# A minibinder for a VRR-NUC domain-containing protein

Target sequence: MNKSEAQIMKEIEVAVSAAGHKIFRVNVGEGYLYRTQPTQATLDLENKRARWFKSGPPQGYSDLSGVAYPSGKAIFIECKTATGKPTLQQCVFLLAMLAAGANAGIARSSEEALAICEMTDDLRQKMGEYIHGWLVKLRQRGK

Starting binder: MAKEDFKEAARAIRRAFRKFAKENGIDLVLYFALSEKDGEPTMDIYFVPPDDKEGVEALKRLQ

The predicted pose of the binder on its target:
């Protein structure tokens, strides 16, 4: 019972893709938006974009995101080891996405991830209760 | 290829986030770029206020 989070994430990506869902690793952009593609025409725009937009609702944005087939619903999966604990921000984000009707949750195995991708109403309720339980615990400890 | 899957995923995510934003009074726009990290296709997501016209225009050029 000692798989790394990276190993679990890879297993999830493989299983979810094999089932026909479209899944991506996610990177939330920070800093200048075209640092890798600067041109002379963008120098004036860089002065205007010195304002980094790092803050916002999705601080706890999930590790994997995509779209489920055939439902067309968005997918948000937070990958954890068997004993891994979500952060407060991850709980807030996942609960918000569940409320928005997305297929969202915490997965510790490829089987759990597939269930999220194919989320039933029953799983949606149970996942919400599970994550809310974590939210309550994390708020009691403070930060 | 992965580009069409990427666009489909981005559309679904934007729909979910739009519902969330409406319910919570959040005024942000999402932009998506397909990239690569350690050989893995990666979705870069940017959040920009809609009244930041220059930021919105710059992001449109990256897509």
């Amino acid at each position: 019972m000692n798989k790394s989070e990276a190993q679990i994430m890879k297993e999830i990506e493989v299983a979810v893709s094999a089932a026909g869902h479209k899944i991506f690793r996610v990177n939330v952009g920070e800093g200048y938006l075209y640092r890798t593609q600067p041109t002379q025409a963008t120098l004036d725009l860089e002065n205007k974009r010195a304002r980094w937009f790092k803050s916002g609702p999705p601080q706890g944005y999930s590790d994997l995101s995509g779209v489920a087939y055939p439902s067309g619903k968005a997918i948000f999966i937070e990958c954890k080891t068997a004993t891994g604990k979500p952060t407060l921000q991850q709980c807030v984000f996942l609960l918000a996405m569940l409320a928005a009707g997305a297929n969202a949750g915490i997965a510790r195995s490829s089987e759990e991830a597939l269930a999220i991708c194919e989320m039933t109403d029953d799983l949606r309720q149970k996942m919400g209760e599970y994550i809310h339980g974590w939210l309550v615990k994390l708020r009691q400890r403070g930060k | 290829m992965a580009k069409e899957d990427f666009k489909e995923a981005a559309r679904a995510i934007r729909r979910a986030f739009r519902k969330f934003a409406k319910e919570n009074g959040i005024d942000l726009v999402l932009y998506f770029a397909l990239s690569e990290k350690d050989g893995e296709p990666t979705m870069d997501i940017y959040f920009v206020p809609p009244d930041d016209k220059e930021g919105v225009e710059a992001l449109k050029r990256l897509q």

Every structure and outcome here is computed rather than measured, with each effect reflecting how a prediction model rates the interface.

## The second strand and the two helices

What happens with I45M/Y46F, in the binder's second strand? Ile45 rests on the target's Val26 and Tyr61 and makes backbone hydrogen bonds with Asn27 and Gly29, while Tyr46 touches target Gly29 and Phe53. The predicted effect is negative, so the starting design remains the incumbent, the best so far. The binder shifts: Met45 pairs with target Arg25 and Asn27, and Phe46 meets target Asn27 and Leu33. The altered strand alignment may be the cost, though neither replacement can be singled out.

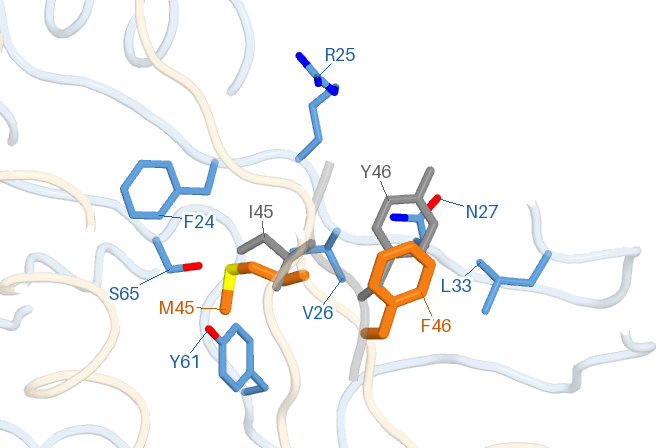
I45M/Y46F near target Val26, Asn27 and Tyr61, with old side chains gray, new ones orange and target residues blue. Dashes in these pictures mark polar contacts in a single prediction; the text follows the consensus of the predictions, so the two can differ.

What about D44Q/L62H? Asp44, in the same strand, hydrogen-bonds to target Asn27, and Leu62, in the second helix, lies against target Leu33 and Tyr34. Predicted binding is about the same, and the incumbent stays. Gln44 keeps the hydrogen bond, but the binder shifts and His62 finds no steady partner, suggesting that this helix's contacts contribute little.

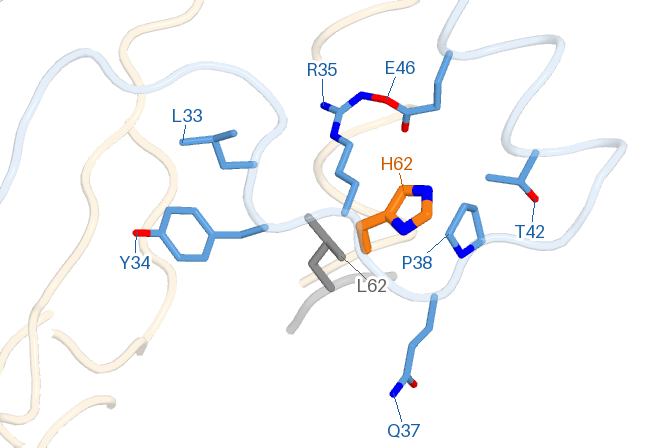
L62H near target Leu33, Tyr34 and Arg35.

How does the first helix take F6W/F17N? Phe6 sits on target Phe24, and Phe17 among target Pro58, Phe93 and Met97. By the model, this variant is far less likely to bind, and it is dropped. It cannot be placed reliably, so its contacts are unknown. A polar asparagine in a hydrophobic patch is a plausible cause, but the bulky tryptophan could also matter.

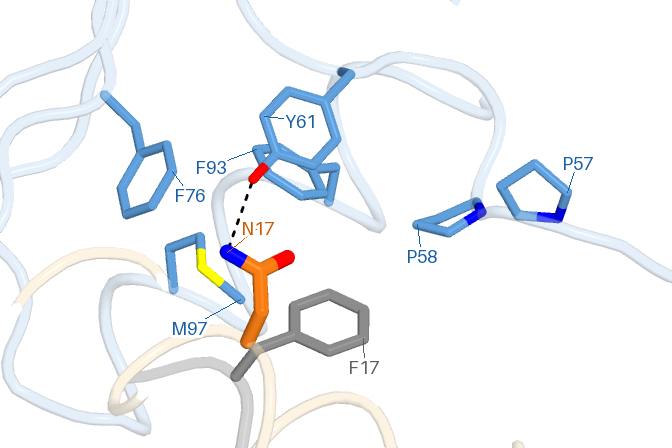
F17N with target Pro58, Phe93 and Met97.

Back on the strand, what follows from M43R/I45Y? Met43 touches target Phe24, Ile45 touches target Val26 and Tyr61, and both pair with the target's backbone. The predicted effect is strongly negative, and the incumbent holds. No dependable arrangement emerges. A charge and a large ring may fit poorly where two nonpolar side chains lay.

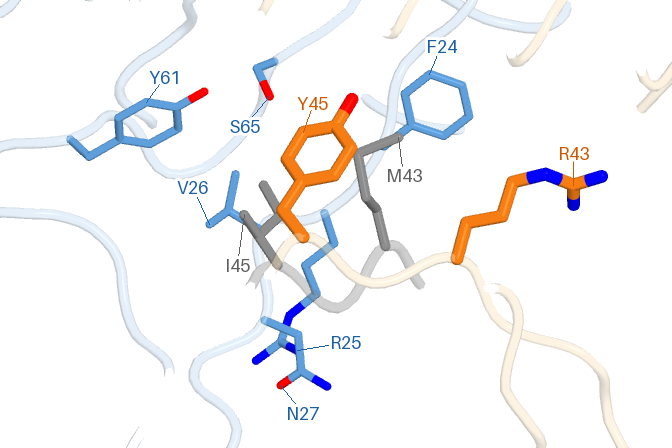
M43R/I45Y with target Phe24, Val26 and Tyr61.

What does M1S/F17L do? The binder's Met1 has no lasting contact, while Phe17 occupies the target's Pro58, Phe93 and Met97 patch. The model finds this design more likely to bind, and it becomes the incumbent. Leu17 keeps target Phe93 and Met97 and trades Pro58 for Tyr61, and binder Lys19 gains a hydrogen bond to the backbone of target Ala100. Since Ser1 has no steady partner, a better-fitting hydrophobic shape at 17 is the likelier explanation, although it is not tested alone.

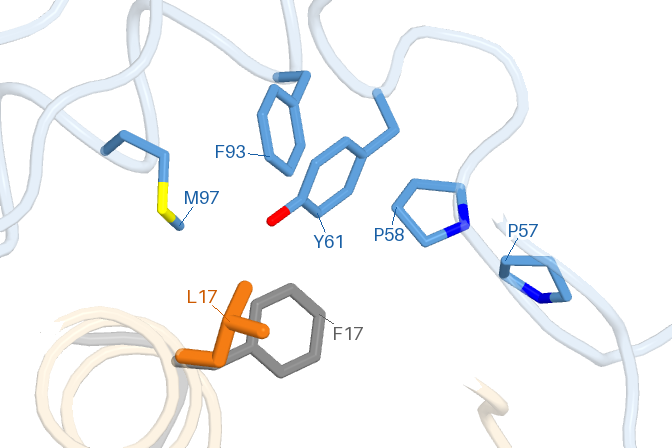
F17L among target Pro58, Tyr61, Phe93 and Met97.

## The helical contacts and their neighbors

Where does E8L/D52H lead? Glu8, in the first helix, leans on target Val67, and the loop residue Asp52 grazes target Phe53. The prediction hardly moves, and neither replacement is kept. Leu8 only brushes Val67, His52 skims target Leu45 and Arg49, and binder Lys19 loses its hydrogen bond, which therefore seems dispensable.

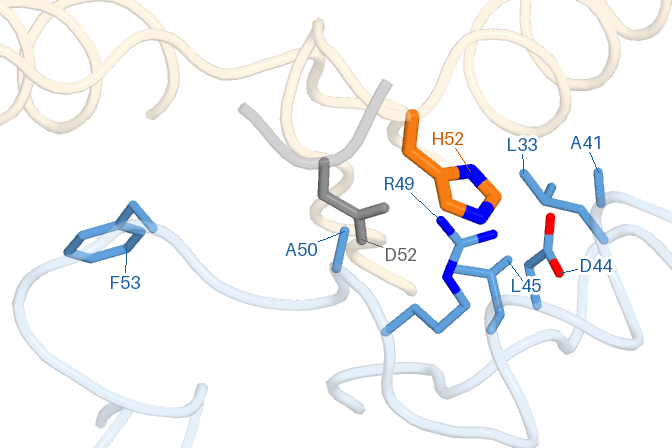
D52H near target Leu45, Arg49 and Phe53.

What should we expect of M43T/L62F? Met43 covers target Phe24 from the strand, and in this incumbent Leu62 touches target Tyr32. The variant is far less likely to bind, by the model, and is set aside. Thr43 keeps its backbone bonds but loses Phe24, while Phe62 reaches target Leu33, Tyr34, Arg35 and Arg49. Added contact at the second helix apparently cannot replace methionine's packing, though Phe62 might itself do harm.

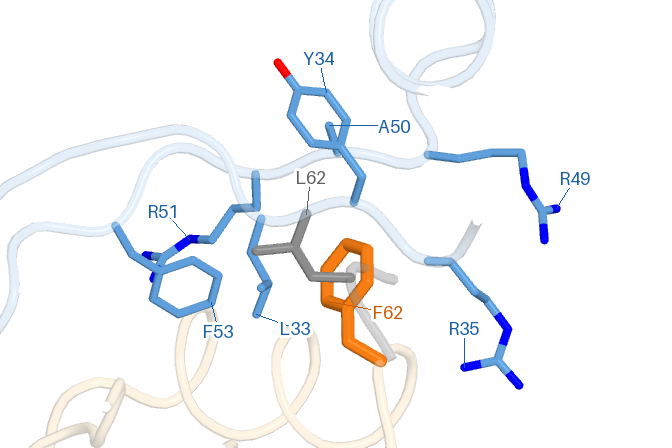
L62F near target Leu33, Tyr34, Arg35 and Arg49, with the old binder laid onto the new pose.

And I13V/A16V, which shrinks one first-helix side chain and enlarges another? Ile13 contacts target Ser65, Gly66 and Phe76, and Ala16 contacts only Phe76. The predicted effect is positive, and both replacements join the incumbent. Val13 retains just Phe76, while Val16 spans target Ala74, Phe76 and Ala102. Moving bulk one turn along the helix probably matches this nonpolar surface better, but the credit belongs to the pair.

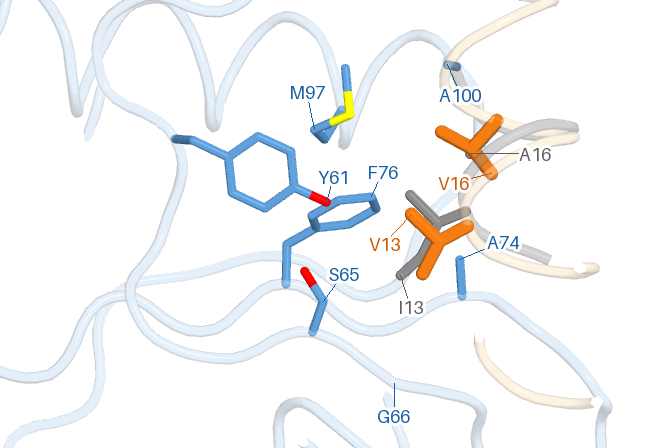
I13V/A16V against target Ser65, Gly66, Ala74 and Phe76.

## The strand pairing and the second helix

What comes of D44N/Q63N? Asp44 hydrogen-bonds to target Asn27, and Gln63, at the binder's end, has no regular partner. The predicted effect is neutral, leaving the incumbent in place. Asn44 makes the same bond and Asn63 stays free, so a negative charge at 44 appears unnecessary.

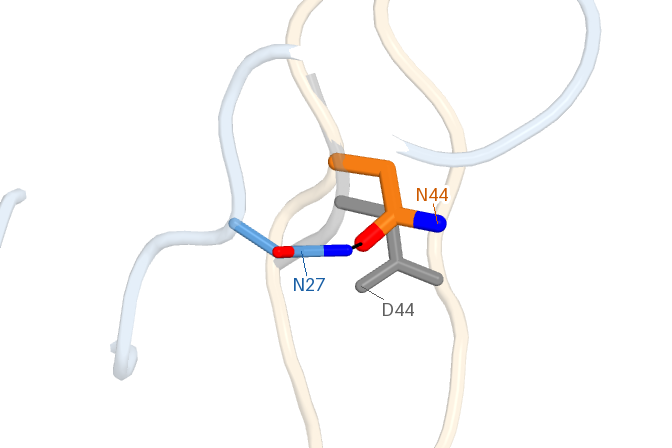
D44N beside target Asn27.

How does the second helix respond to K53P/A58E? Lys53 makes no stable contact, and Ala58 just reaches target Leu33. By the model, binding is about as likely as before, and the pair is not adopted. Pro53 stays unengaged, while Glu58 settles on target Leu33 and Tyr34, and binder Leu59 also meets Leu33. Gaining contacts here seems to matter as little as losing them did.

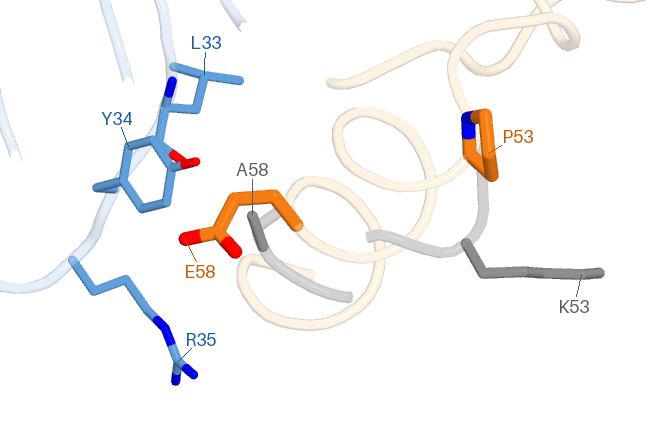
K53P/A58E with target Leu33, Tyr34 and Arg35.

What if the strand carries I45S/Y46N? Ile45 lies on target Val26 and Tyr61, and Tyr46 now lies on target Gly29 and Leu33. The model judges this variant less likely to bind, so the incumbent continues. Ser45 preserves the backbone bonds but loses the side-chain packing, and Asn46 hydrogen-bonds to the Gly29 backbone while giving up Leu33. Binder Val16 also leaves target Phe76. Hydrogen bonds apparently do not make up for the lost nonpolar contact.

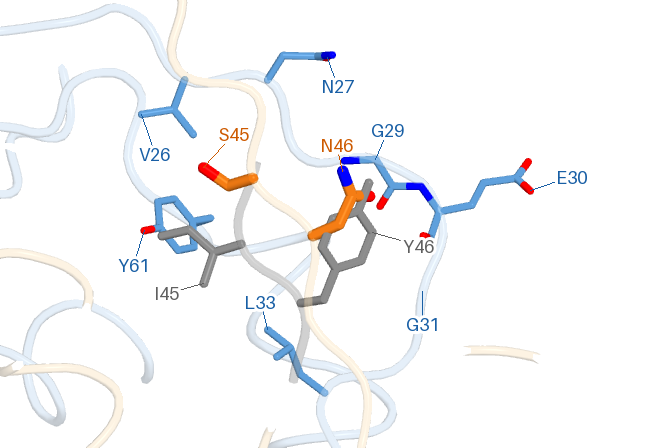
I45S/Y46N near target Val26, Gly29, Leu33 and Tyr61.

How does D44N/G55R fare? Asp44 bonds to target Asn27, and Gly55, in the second helix, lightly touches target Tyr32. There is no clear predicted change, and nothing is carried forward. Asn44 now only grazes Asn27, while Arg55 lies against target Arg49 and Phe53. Repulsion between the two arginines may offset the added packing.

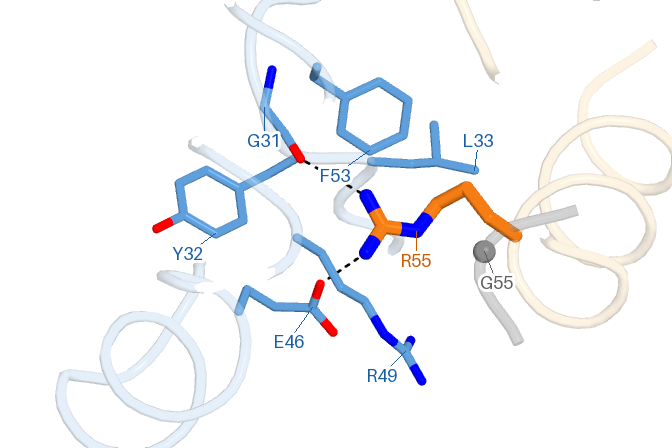
G55R near target Tyr32, Arg49 and Phe53.

## The ends of the first helix

What is the effect of F20W/P41K? Phe20, late in the first helix, meets target Pro57, Ala96 and Met97, and Pro41, in the second strand, meets target Phe24. The prediction is level with the incumbent, which stays. Trp20 keeps Ala96 and Met97 but not Pro57, while Lys41 keeps Phe24 and adds a backbone bond to target Arg25. These differences may be minor, or may cancel.

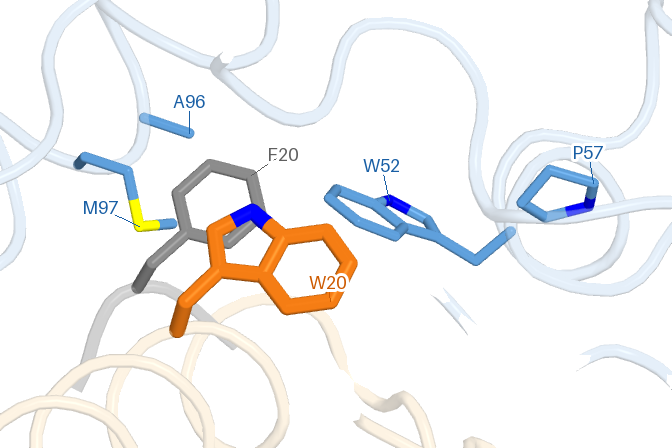
F20W near target Pro57, Ala96 and Met97.

Near the binder's two ends, what does A2G/R61H bring? Ala2 brushes target Phe24, and Arg61 has no consistent contact. Modelled binding is essentially unchanged, as is the incumbent. Gly2 still brushes Phe24 and His61 remains free, as would fit two peripheral positions.

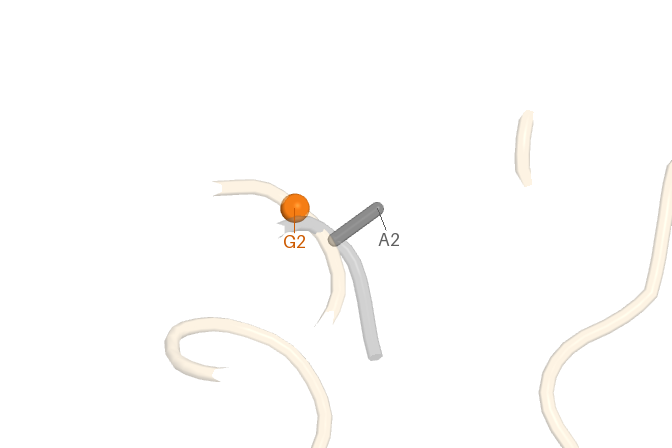
A2G, with no target residue close enough to be drawn.

What about F20Y/I26L? Phe20 rests on target Pro57, Ala96 and Met97, while the loop residue Ile26 has no settled partner. The predicted effect is neutral, and the pair is left behind. Tyr20 holds Ala96 and Met97, as tryptophan did, and Leu26 gains nothing. Position 20 seems to accept several aromatic rings.

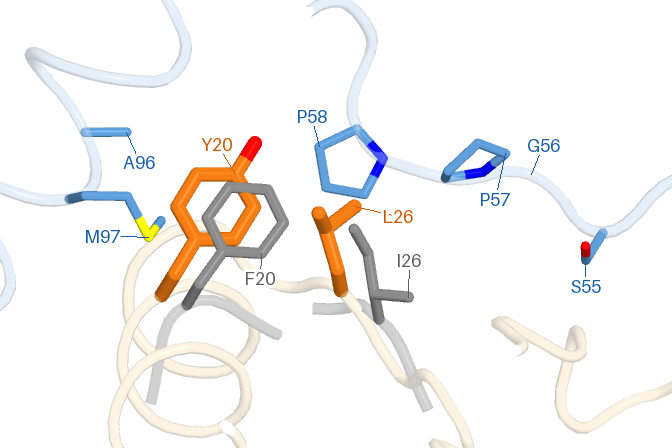
F20Y/I26L with target Pro57, Ala96 and Met97.

## The target's Phe24 strand and the interface rim

What happens under M43T/Y46M? Met43 sits against target Phe24, and Tyr46 against target Gly29 and Leu33. By the model, the result is far less likely to bind, and the incumbent stands. Thr43 keeps Phe24 and its backbone bonds, but Met46 has no steady contact, and the binder shifts so that its Phe6 and Leu34 leave Phe24. Every trial replacing Met43 has a large predicted cost, so its long side chain may support the whole cluster around Phe24, although each includes a second replacement.

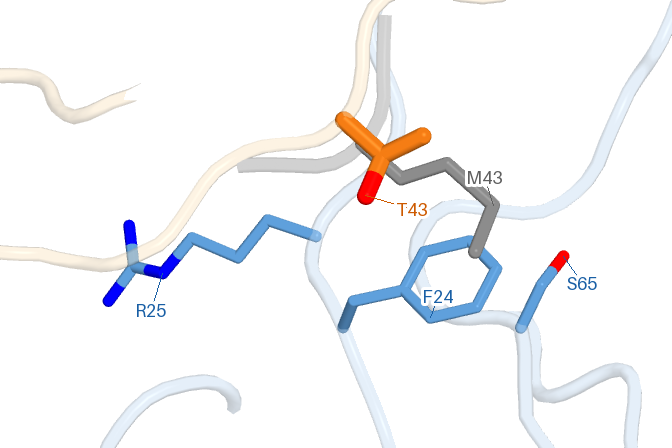
M43T with target Phe24, Arg25 and Ser65.

How does F6H/E40S compare? Phe6 touches target Phe24, while Glu40, in the second strand, forms a salt bridge with target Lys10, touches Arg25 and sits near the like-charged Glu13. Predicted binding stays about level, and the incumbent is retained. In a shifted pose, His6 still meets Phe24, and Ser40 hydrogen-bonds to target Glu13 and Arg25. New bonds and relief from repulsion may balance the lost salt bridge.

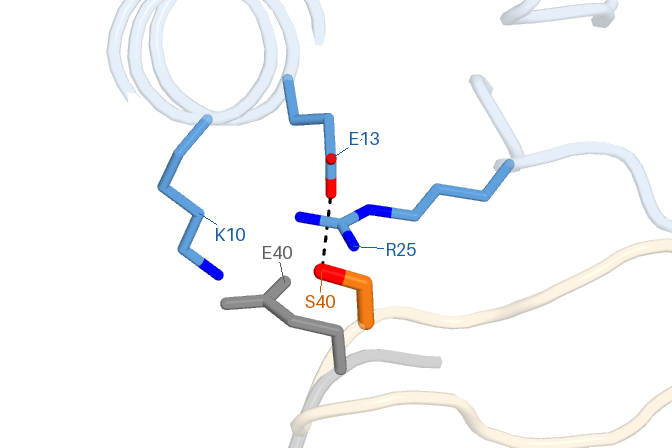
E40S among target Lys10, Glu13 and Arg25.

What follows from F6Y/D51F? Phe6 lies on target Phe24, and the loop residue Asp51 has no persistent contact. The model sees little difference, so neither replacement is taken up. Tyr6 keeps Phe24, and Phe51 reaches target Leu45, Lys48 and Trp52. The contacts do not explain why this extra packing brings no gain.

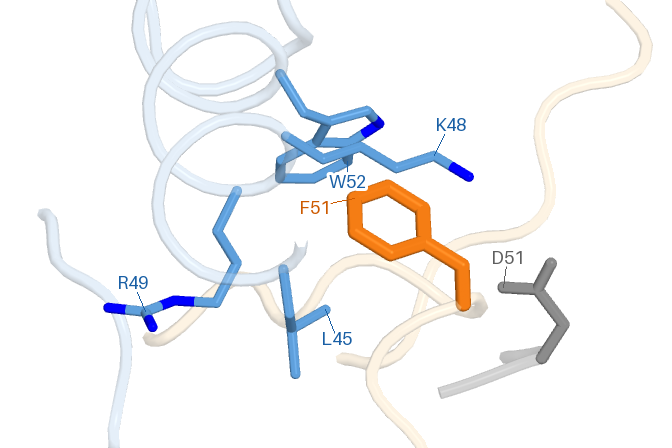
D51F near target Leu45, Lys48 and Trp52.

And what of T42V/G55R? Thr42, in the second strand, skims target Arg25, Val26 and Asn27, and Gly55 skims target Tyr32. The variant is about as likely to bind, by the model, and the incumbent remains. The binder shifts, Val42 rests on Asn27, Arg55 only grazes Tyr32, and binder Glu40 loses its packing on Arg25. This looks like an exchange of minor contacts.

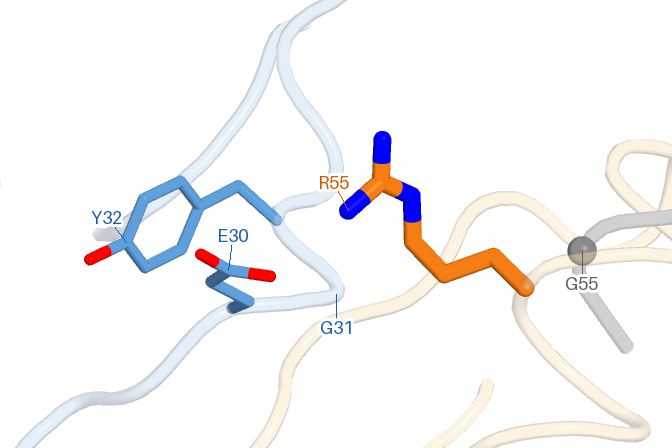
G55R near target Glu30, Gly31 and Tyr32.

## The whole interface

The best design overall carries M1S/I13V/A16V/F17L and is, by the model, far more likely to bind than the starting binder.

Final binder: SAKEDFKEAARAVRRVLRKFAKENGIDLVLYFALSEKDGEPTMDIYFVPPDDKEGVEALKRLQ

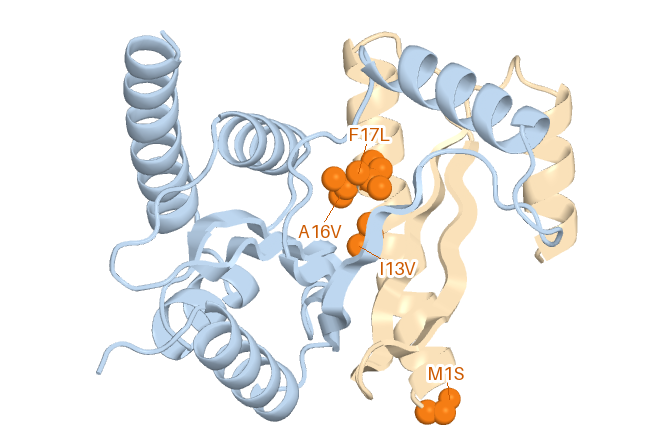
The final complex, with the target pale blue, the binder pale orange and the side chains that differ from the start as orange spheres.

What, then, does this target want? The predictions favor a first helix with a closely fitted hydrophobic face. Binder Ala9 and Ala12 lie against target Val67, Val13 and Val16 share target Phe76, and Leu17 meets target Tyr61 and Met97. Both gains involve reshaping this face while keeping it nonpolar. Its ends seem more tolerant, accepting phenylalanine, tyrosine or histidine at 6 and phenylalanine, tyrosine or tryptophan at 20.

They also favor a second strand that pairs with the backbone of target Arg25, Asn27 and Gly29 and adds nonpolar packing. That means methionine at 43 against target Phe24, isoleucine at 45 against target Val26 and Tyr61, and tyrosine at 46, with the unvaried Phe47 covering target Val28, Phe53, Pro58 and Tyr61.

The predictions argue against threonine or arginine at 43, replacing Ile45 and Tyr46 together, and probably a polar residue at 17, with the caution that all this evidence comes from paired replacements. Extra contacts from the second helix or the loop before it bring no predicted benefit.